The target is an anti-sigma factor antagonist: MPEEVQKVLTFEIERDGNTAVVKCQGRLVAGTTEEFQRKVKLLLPETKVVVVDLAELAYVDSTGLGTLVRLYASARQQGCEFKLLHLGKQLRNVLKMTNLLSVFGETEDHGINIA

The starting binder is a nanobody, numbered sequentially along its chain: EVQLVESGGGLVQPGGSLRLSCVGSGRISDFDFLGWYRQAPGQEPEFLARIWSDGSTYYADSVKGRFTISRDLAKSTVYLQMDYLKPEDTAVYYCNAADGWGGGEAWGQGTQVTVSS

Folding the sequences together gives this model.
Amino acid sequence: MPEEVQKVLTFEIERDGNTAVVKCQGRLVAGTTEEFQRKVKLLLPETKVVVVDLAELAYVDSTGLGTLVRLYASARQQGCEFKLLHLGKQLRNVLKMTNLLSVFGETEDHGINIA
Amino acid sequence: EVQLVESGGGLVQPGGSLRLSCVGSGRISDFDFLGWYRQAPGQEPEFLARIWSDGSTYYADSVKGRFTISRDLAKSTVYLQMDYLKPEDTAVYYCNAADGWGGGEAWGQGTQVTVSS
Repeated sequence: MPEEVQKVLTFEIERDGNTAVVKCQGRLVAGTTEEFQRKVKLLLPETKVVVVDLAELAYVDSTGLGTLVRLYASARQQGCEFKLLHLGKQLRNVLKMTNLLSVFGETEDHGINIA
Repeated sequence: EVQLVESGGGLVQPGGSLRLSCVGSGRISDFDFLGWYRQAPGQEPEFLARIWSDGSTYYADSVKGRFTISRDLAKSTVYLQMDYLKPEDTAVYYCNAADGWGGGEAWGQGTQVTVSS
């Protein structure tokens, strides 16, 4: 078991004009969310579209999900579109069960859709 | 609990190829995705490739075009074909199976790949 995958979140921000893509690796969980939220929140006033790419993310917990919801709300306040990419089947099911799909719209496995 | 065991690592010359295998003790099809990571000494773990339950795949930019993930669900096995190997590919390679949320996850203990003259 790689030690740091279990305890660490890394992310890279790639900017292309009005779009920023945040590529995440590791675990978005209690203990890793504060730096992520702080850095992504700084993007929102300068960016029309922020995409959080979850394809390399190993795990997300309820604190991580709450952080994504809070970032979505912040983005809406600033006129920034906030999208998730590569949403796995389990996380999609959790969003359904908690009525959060309407917040992010309907999403397909591995892609972003707006309801 | 599903246990995963990697094999197929070894020493290979630059430009060579290796195929890693990862065998699960139970049904790996019950997980949302299967994947491969690597870690060199003193470095952070690096994501390499993922195959989702629907068969779609995703690759890190550093290995795209050189590495191919595949699976054989009847044999409870996931593979990583590695072509055009470079010295910077030297690392311990790990497979995993996971749901990404609230579910189980399983990791292998790793297999060493060394690319050297």

All structures and binding outcomes here are computed, not measured.

Is the W101I mutant expected to outperform the starting design in binding the target?

Prediction: No, it underperforms and is dropped. In the binder's CDR3, W101 lies against target V60, D61, S62, L65 and V94. Isoleucine leaves the binder without a reliable placement, perhaps because it covers too little of this largely hydrophobic patch.

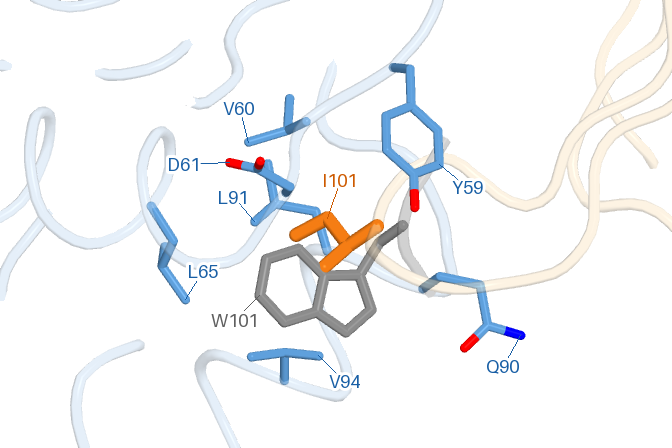
W101I, with the old side chain gray, the new one orange, and target residues including V60, L65 and V94 blue. In every panel, a dashed line is a polar contact in that particular model; only those that persist from model to model count as bonds in the text.

If D54H+D99Y went into the binder, would the modelled complex be more or less stable?

Prediction: Less stable, so both aspartates stay. Binder D54 in CDR2 only grazes target H110, while D99 in CDR3 rests against target Q90. The mutant's contacts are uncertain, and neither edit can be blamed alone.

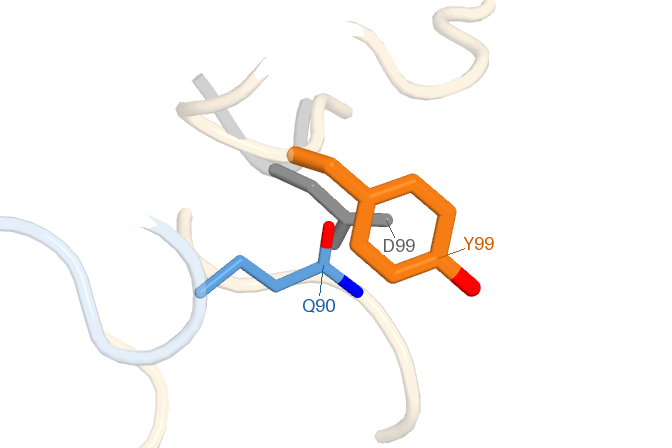
The D99Y edit beside target Q90.

What verdict would you give S56G for binding the target?

Prediction: Neutral; binding is flat, and the edit is not kept. This CDR2 position loses a faint contact with target H110. Elsewhere, binder D32 picks up target G88, and binder G108 loses its backbone hydrogen bond to target M1. The serine appears to contribute little.

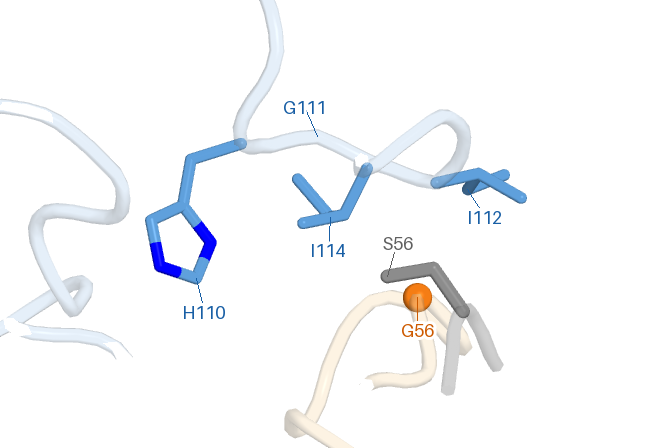
S56G with target H110, G111, I112 and I114.

In which direction does R50I push binding?

Prediction: Sharply downward, so R50 stays. This CDR2 arginine hydrogen-bonds to the target backbone at A55 and L57. An isoleucine side chain is shorter and cannot donate such bonds, which may be why no convincing complex emerges.

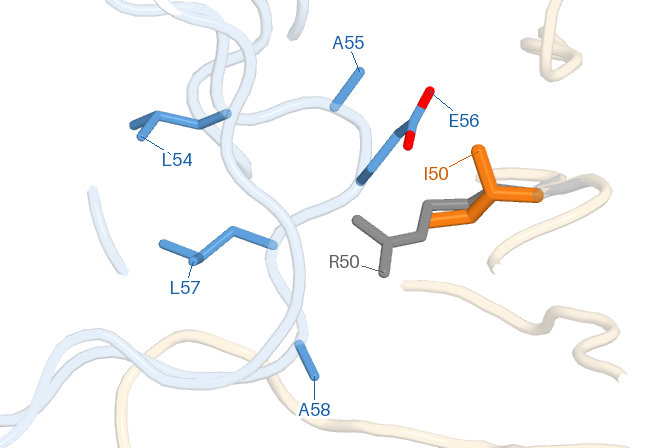
R50I, overlaid on the earlier pose, with target residues L54 to A58.

Is the W52Y mutant expected to outperform the best design so far, still the starting one?

Prediction: No, it underperforms and is set aside. W52 in CDR2 sits against target A55 and H110, whereas the mutant has no dependable pose. Tyrosine is still aromatic, but its hydroxyl may be poorly accommodated here.

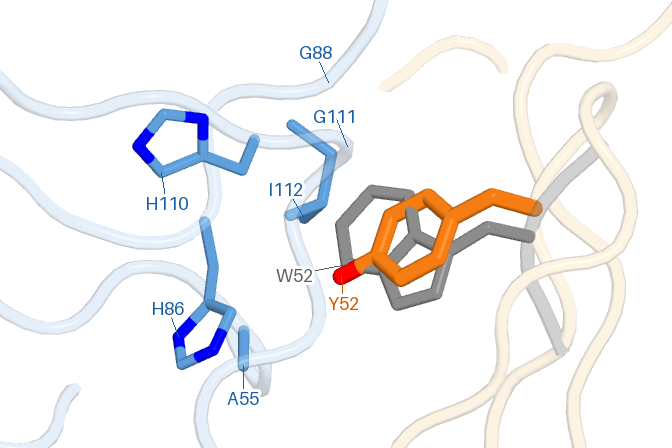
W52Y near target A55, H86 and H110.

Would D99S make the modelled complex more or less stable?

Prediction: Less stable, so D99 remains. The CDR3 aspartate touches target Q90, and with serine the binder's placement becomes uncertain. Serine may be too short to maintain that contact.

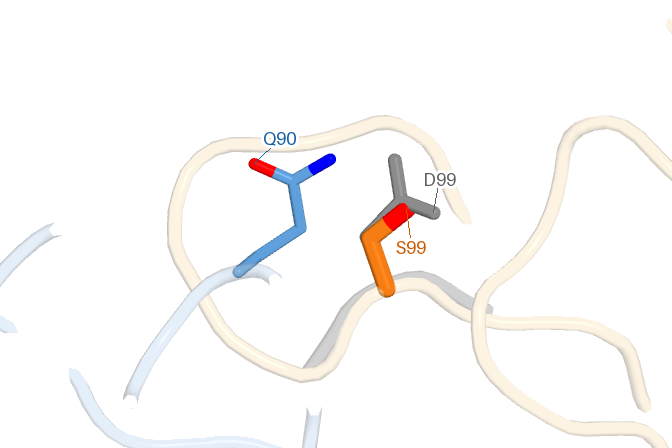
D99S beside target Q90.

What is the verdict on W101R for binding?

Prediction: Strongly unfavourable; binding falls a long way, and W101 stays. No trustworthy pose replaces the one in which tryptophan covers target V60, L65 and V94. Bringing a charge to these nonpolar side chains is probably costly, which fits arginine faring worse than isoleucine.

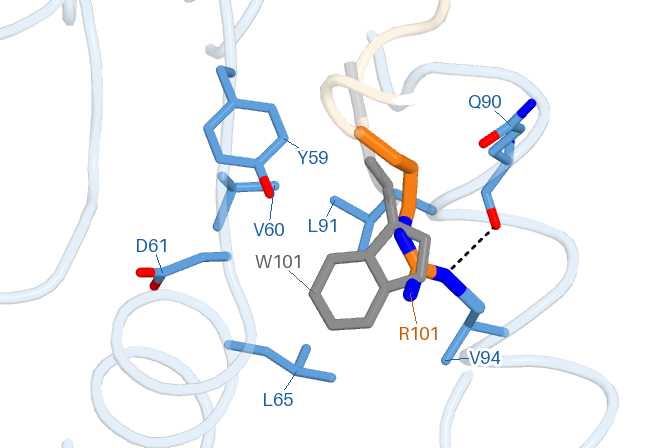
W101R with target V60, D61, L65 and V94.

Which way does W52Q move binding?

Prediction: Downward, and the edit is discarded. Glutamine removes the ring that meets target A55 and H110, and its own contacts cannot be established. Together with the tyrosine mutant, this suggests that polar replacements suit the position poorly.

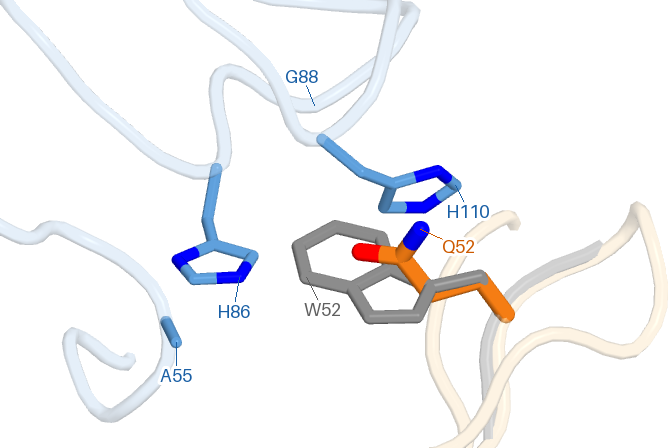
W52Q, superimposed on the earlier pose, with target A55, H86, G88 and H110.

Is the W52F mutant expected to outperform the best design so far?

Prediction: No, it is on par, so the starting design stands. Phenylalanine trades the contacts with target A55 and H110 for light touches on H86, L87 and G88. A smaller ring seems acceptable here provided it is nonpolar.

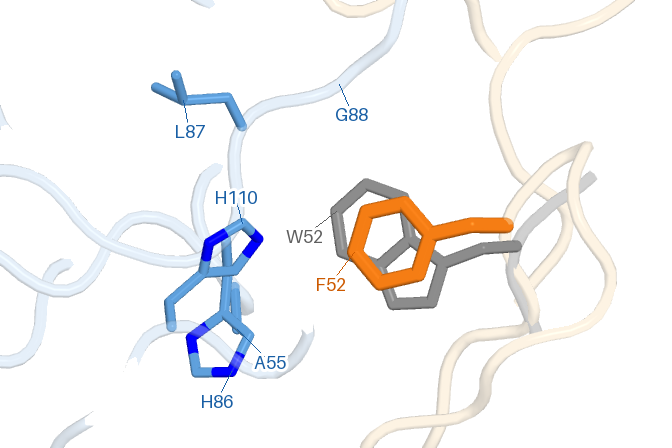
W52F among target A55, H86, L87, G88 and H110.

With Y58R in the binder, would the modelled complex be more or less stable?

Prediction: Much less stable, so Y58 stays. This CDR2 tyrosine lies across target A55, E56 and H86. The arginine mutant finds no clear pose despite the acidic E56 nearby, suggesting that the ring's fit matters more than an opposite charge.

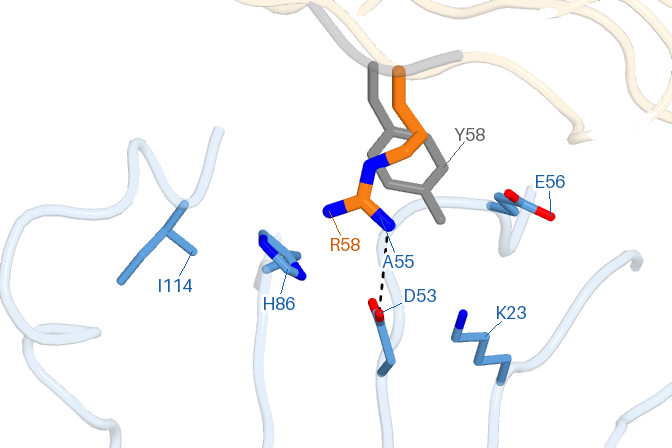
Y58R near target A55, E56 and H86.

What verdict does the binder edit Y59H earn?

Prediction: Favourable; binding goes up, and this becomes the best design so far. Neither residue at this CDR2 position touches the target consistently. Binder D32 gains target G88, and binder G108 loses its hydrogen bond to target M1. The neutral S56G mutant shows the same shifts, so the contacts do not explain the gain.

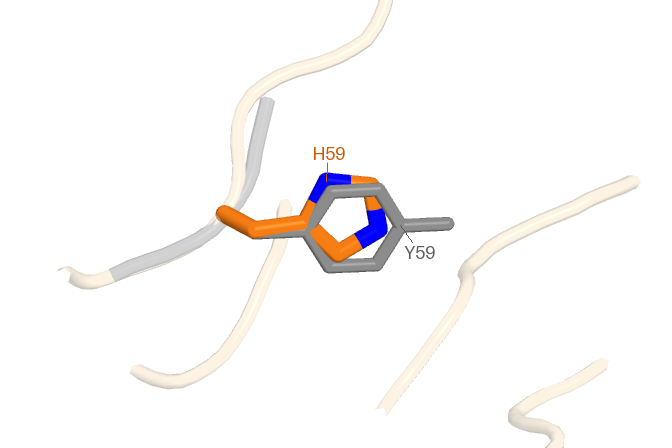
Binder Y59H, with no target residue close enough to draw.

In which direction does W52N+G100A push binding when added to Y59H?

Prediction: Steeply downward, and neither edit is kept. Beforehand, binder W52 contacts target A55 and H86, and G100 in CDR3 shares a backbone hydrogen bond with target V60. The mutant cannot be placed reliably. Losing the ring, crowding the backbone with a methyl group, or both could be responsible.

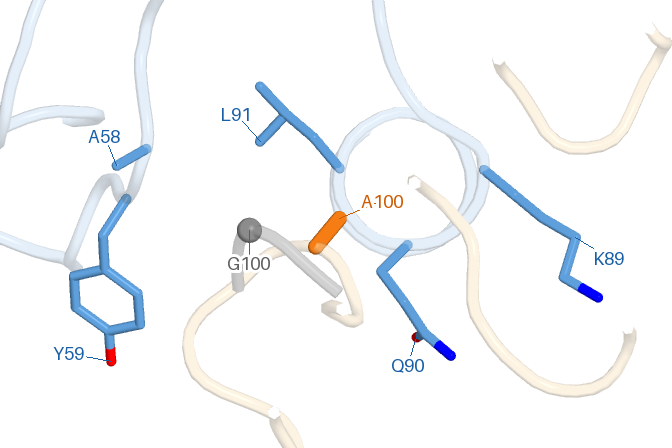
The G100A edit, overlaid on the earlier pose, near target Y59, Q90 and L91.

Is the G100P+E105P mutant expected to outperform the best design so far?

Prediction: No, it underperforms, and both CDR3 edits are dropped. P100 retains the backbone bond to target V60, but P105 loses the hydrogen bond that E105 makes to target Q6. Binder P45 also parts from target P2, while binder D61 moves away from the like-charged target E14. The lost contacts or a stiffer loop may be the cause, but the edits cannot be judged separately.

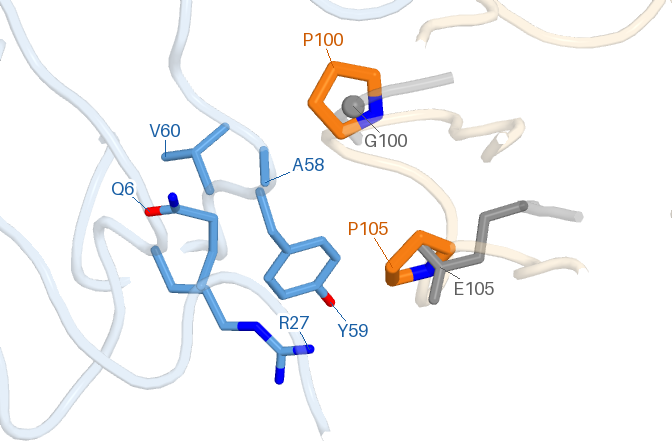
G100P+E105P with target Q6, R27, Y59 and V60.

If W52F+D99H went into the binder, would the modelled complex be more or less stable?

Prediction: More stable, and both edits join Y59H in the best design so far. F52 keeps the contact with target H86 and exchanges A55 for H110. H99 rests against target Q90, as aspartate does, and adds a hydrogen bond to it. Binder F33 also gains target G88, and W101 reaches target Q90 and L91. The neutral result for W52F in the starting design hints at a role for histidine, but the gain may need both edits.

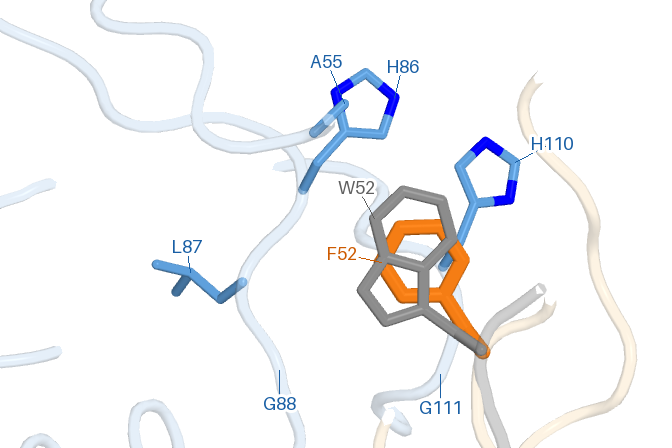
The W52F edit near target A55, H86 and H110.

What verdict would you give D32P?

Prediction: Strongly unfavourable; binding drops steeply, and D32 stays. This CDR1 aspartate sits against target G88 and K89 and hydrogen-bonds to the backbone of K89 and Q90, where a helix begins. A carboxylate suits the exposed amides at a helix start. Proline cannot cap them and may distort the loop, which could explain the lack of a settled pose.

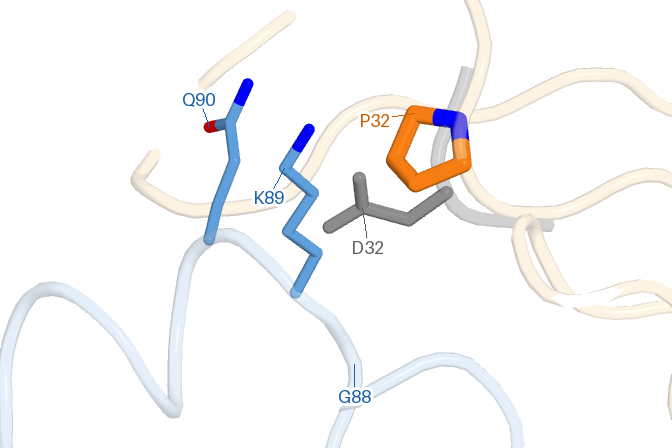
D32P, superimposed on the earlier pose, with target G88, K89 and Q90.

Where does W101F push binding?

Prediction: Nowhere; it stays about level, and W101 is retained. Phenylalanine gives up target S62 and Q90 but still covers V60, D61, L65, L91 and V94. Set beside the isoleucine and arginine mutants, this suggests that the patch needs a broad aromatic face, and that one ring suffices.

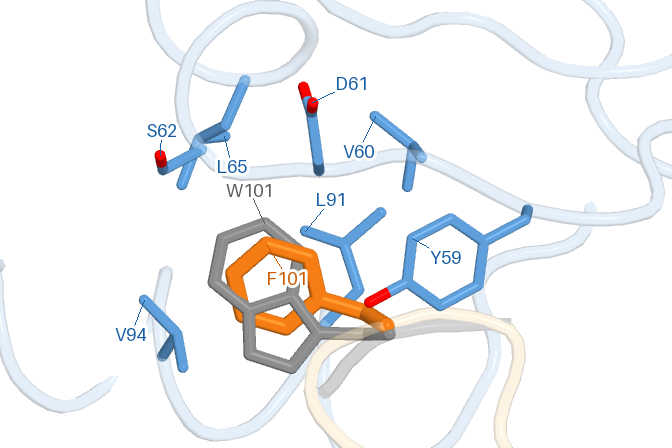
W101F with target V60, L65, L91 and V94.

Is the G102P mutant expected to outperform the best design so far?

Prediction: Yes, it does, and the edit is kept. G102 in CDR3 makes a backbone hydrogen bond to target Y59, whereas proline lays its ring against target Y59 and D61. The added packing, and perhaps a less flexible loop, seem to outweigh the loss of that bond and of the one between binder H99 and target Q90.

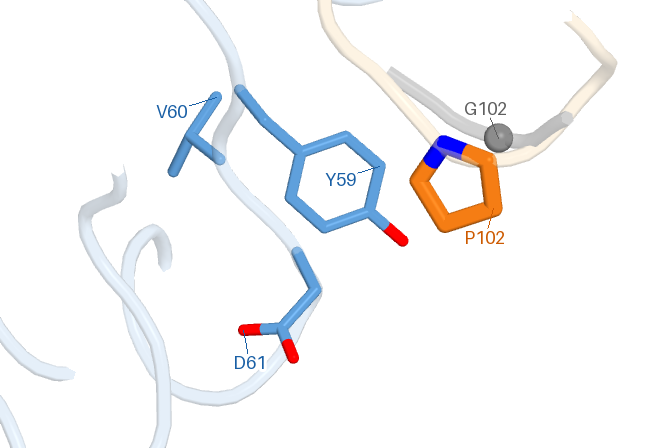
G102P beside target Y59, V60 and D61.

The best design overall carries W52F+Y59H+D99H+G102P: EVQLVESGGGLVQPGGSLRLSCVGSGRISDFDFLGWYRQAPGQEPEFLARIFSDGSTYHADSVKGRFTISRDLAKSTVYLQMDYLKPEDTAVYYCNAAHGWPGGEAWGQGTQVTVSS

It is predicted to bind far better than the starting design, with moderate confidence in the modelled interface.

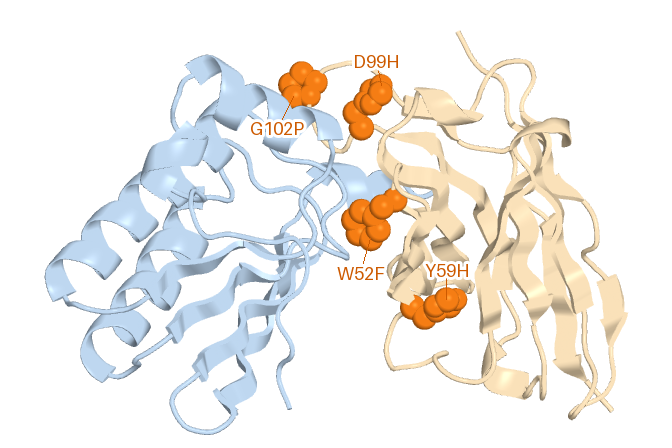
The final complex, with the target pale blue, the binder pale orange and the changed side chains as orange spheres.

What does this target want from a binder?

The predictions favour an aromatic residue, W or F, at binder position 101, over target V60, L65, L91 and V94. Around it, they favour G100 bonding to the backbone of target V60, and proline at 102 against target Y59 and D61. Histidine at 99, beside target Q90, does well when paired with phenylalanine at 52, beside target H86. They also favour keeping binder D32 and R50, which hydrogen-bond to the target backbone, and the Y58 ring across target A55, E56 and H86. Binder H59 helps for no evident structural reason.

The edits to avoid, on these predictions, are those that remove the hydrogen-bonding groups at 32 or 50, put arginine at 58, put isoleucine or arginine at 101, bring a polar replacement to 52, or shorten 99 to serine.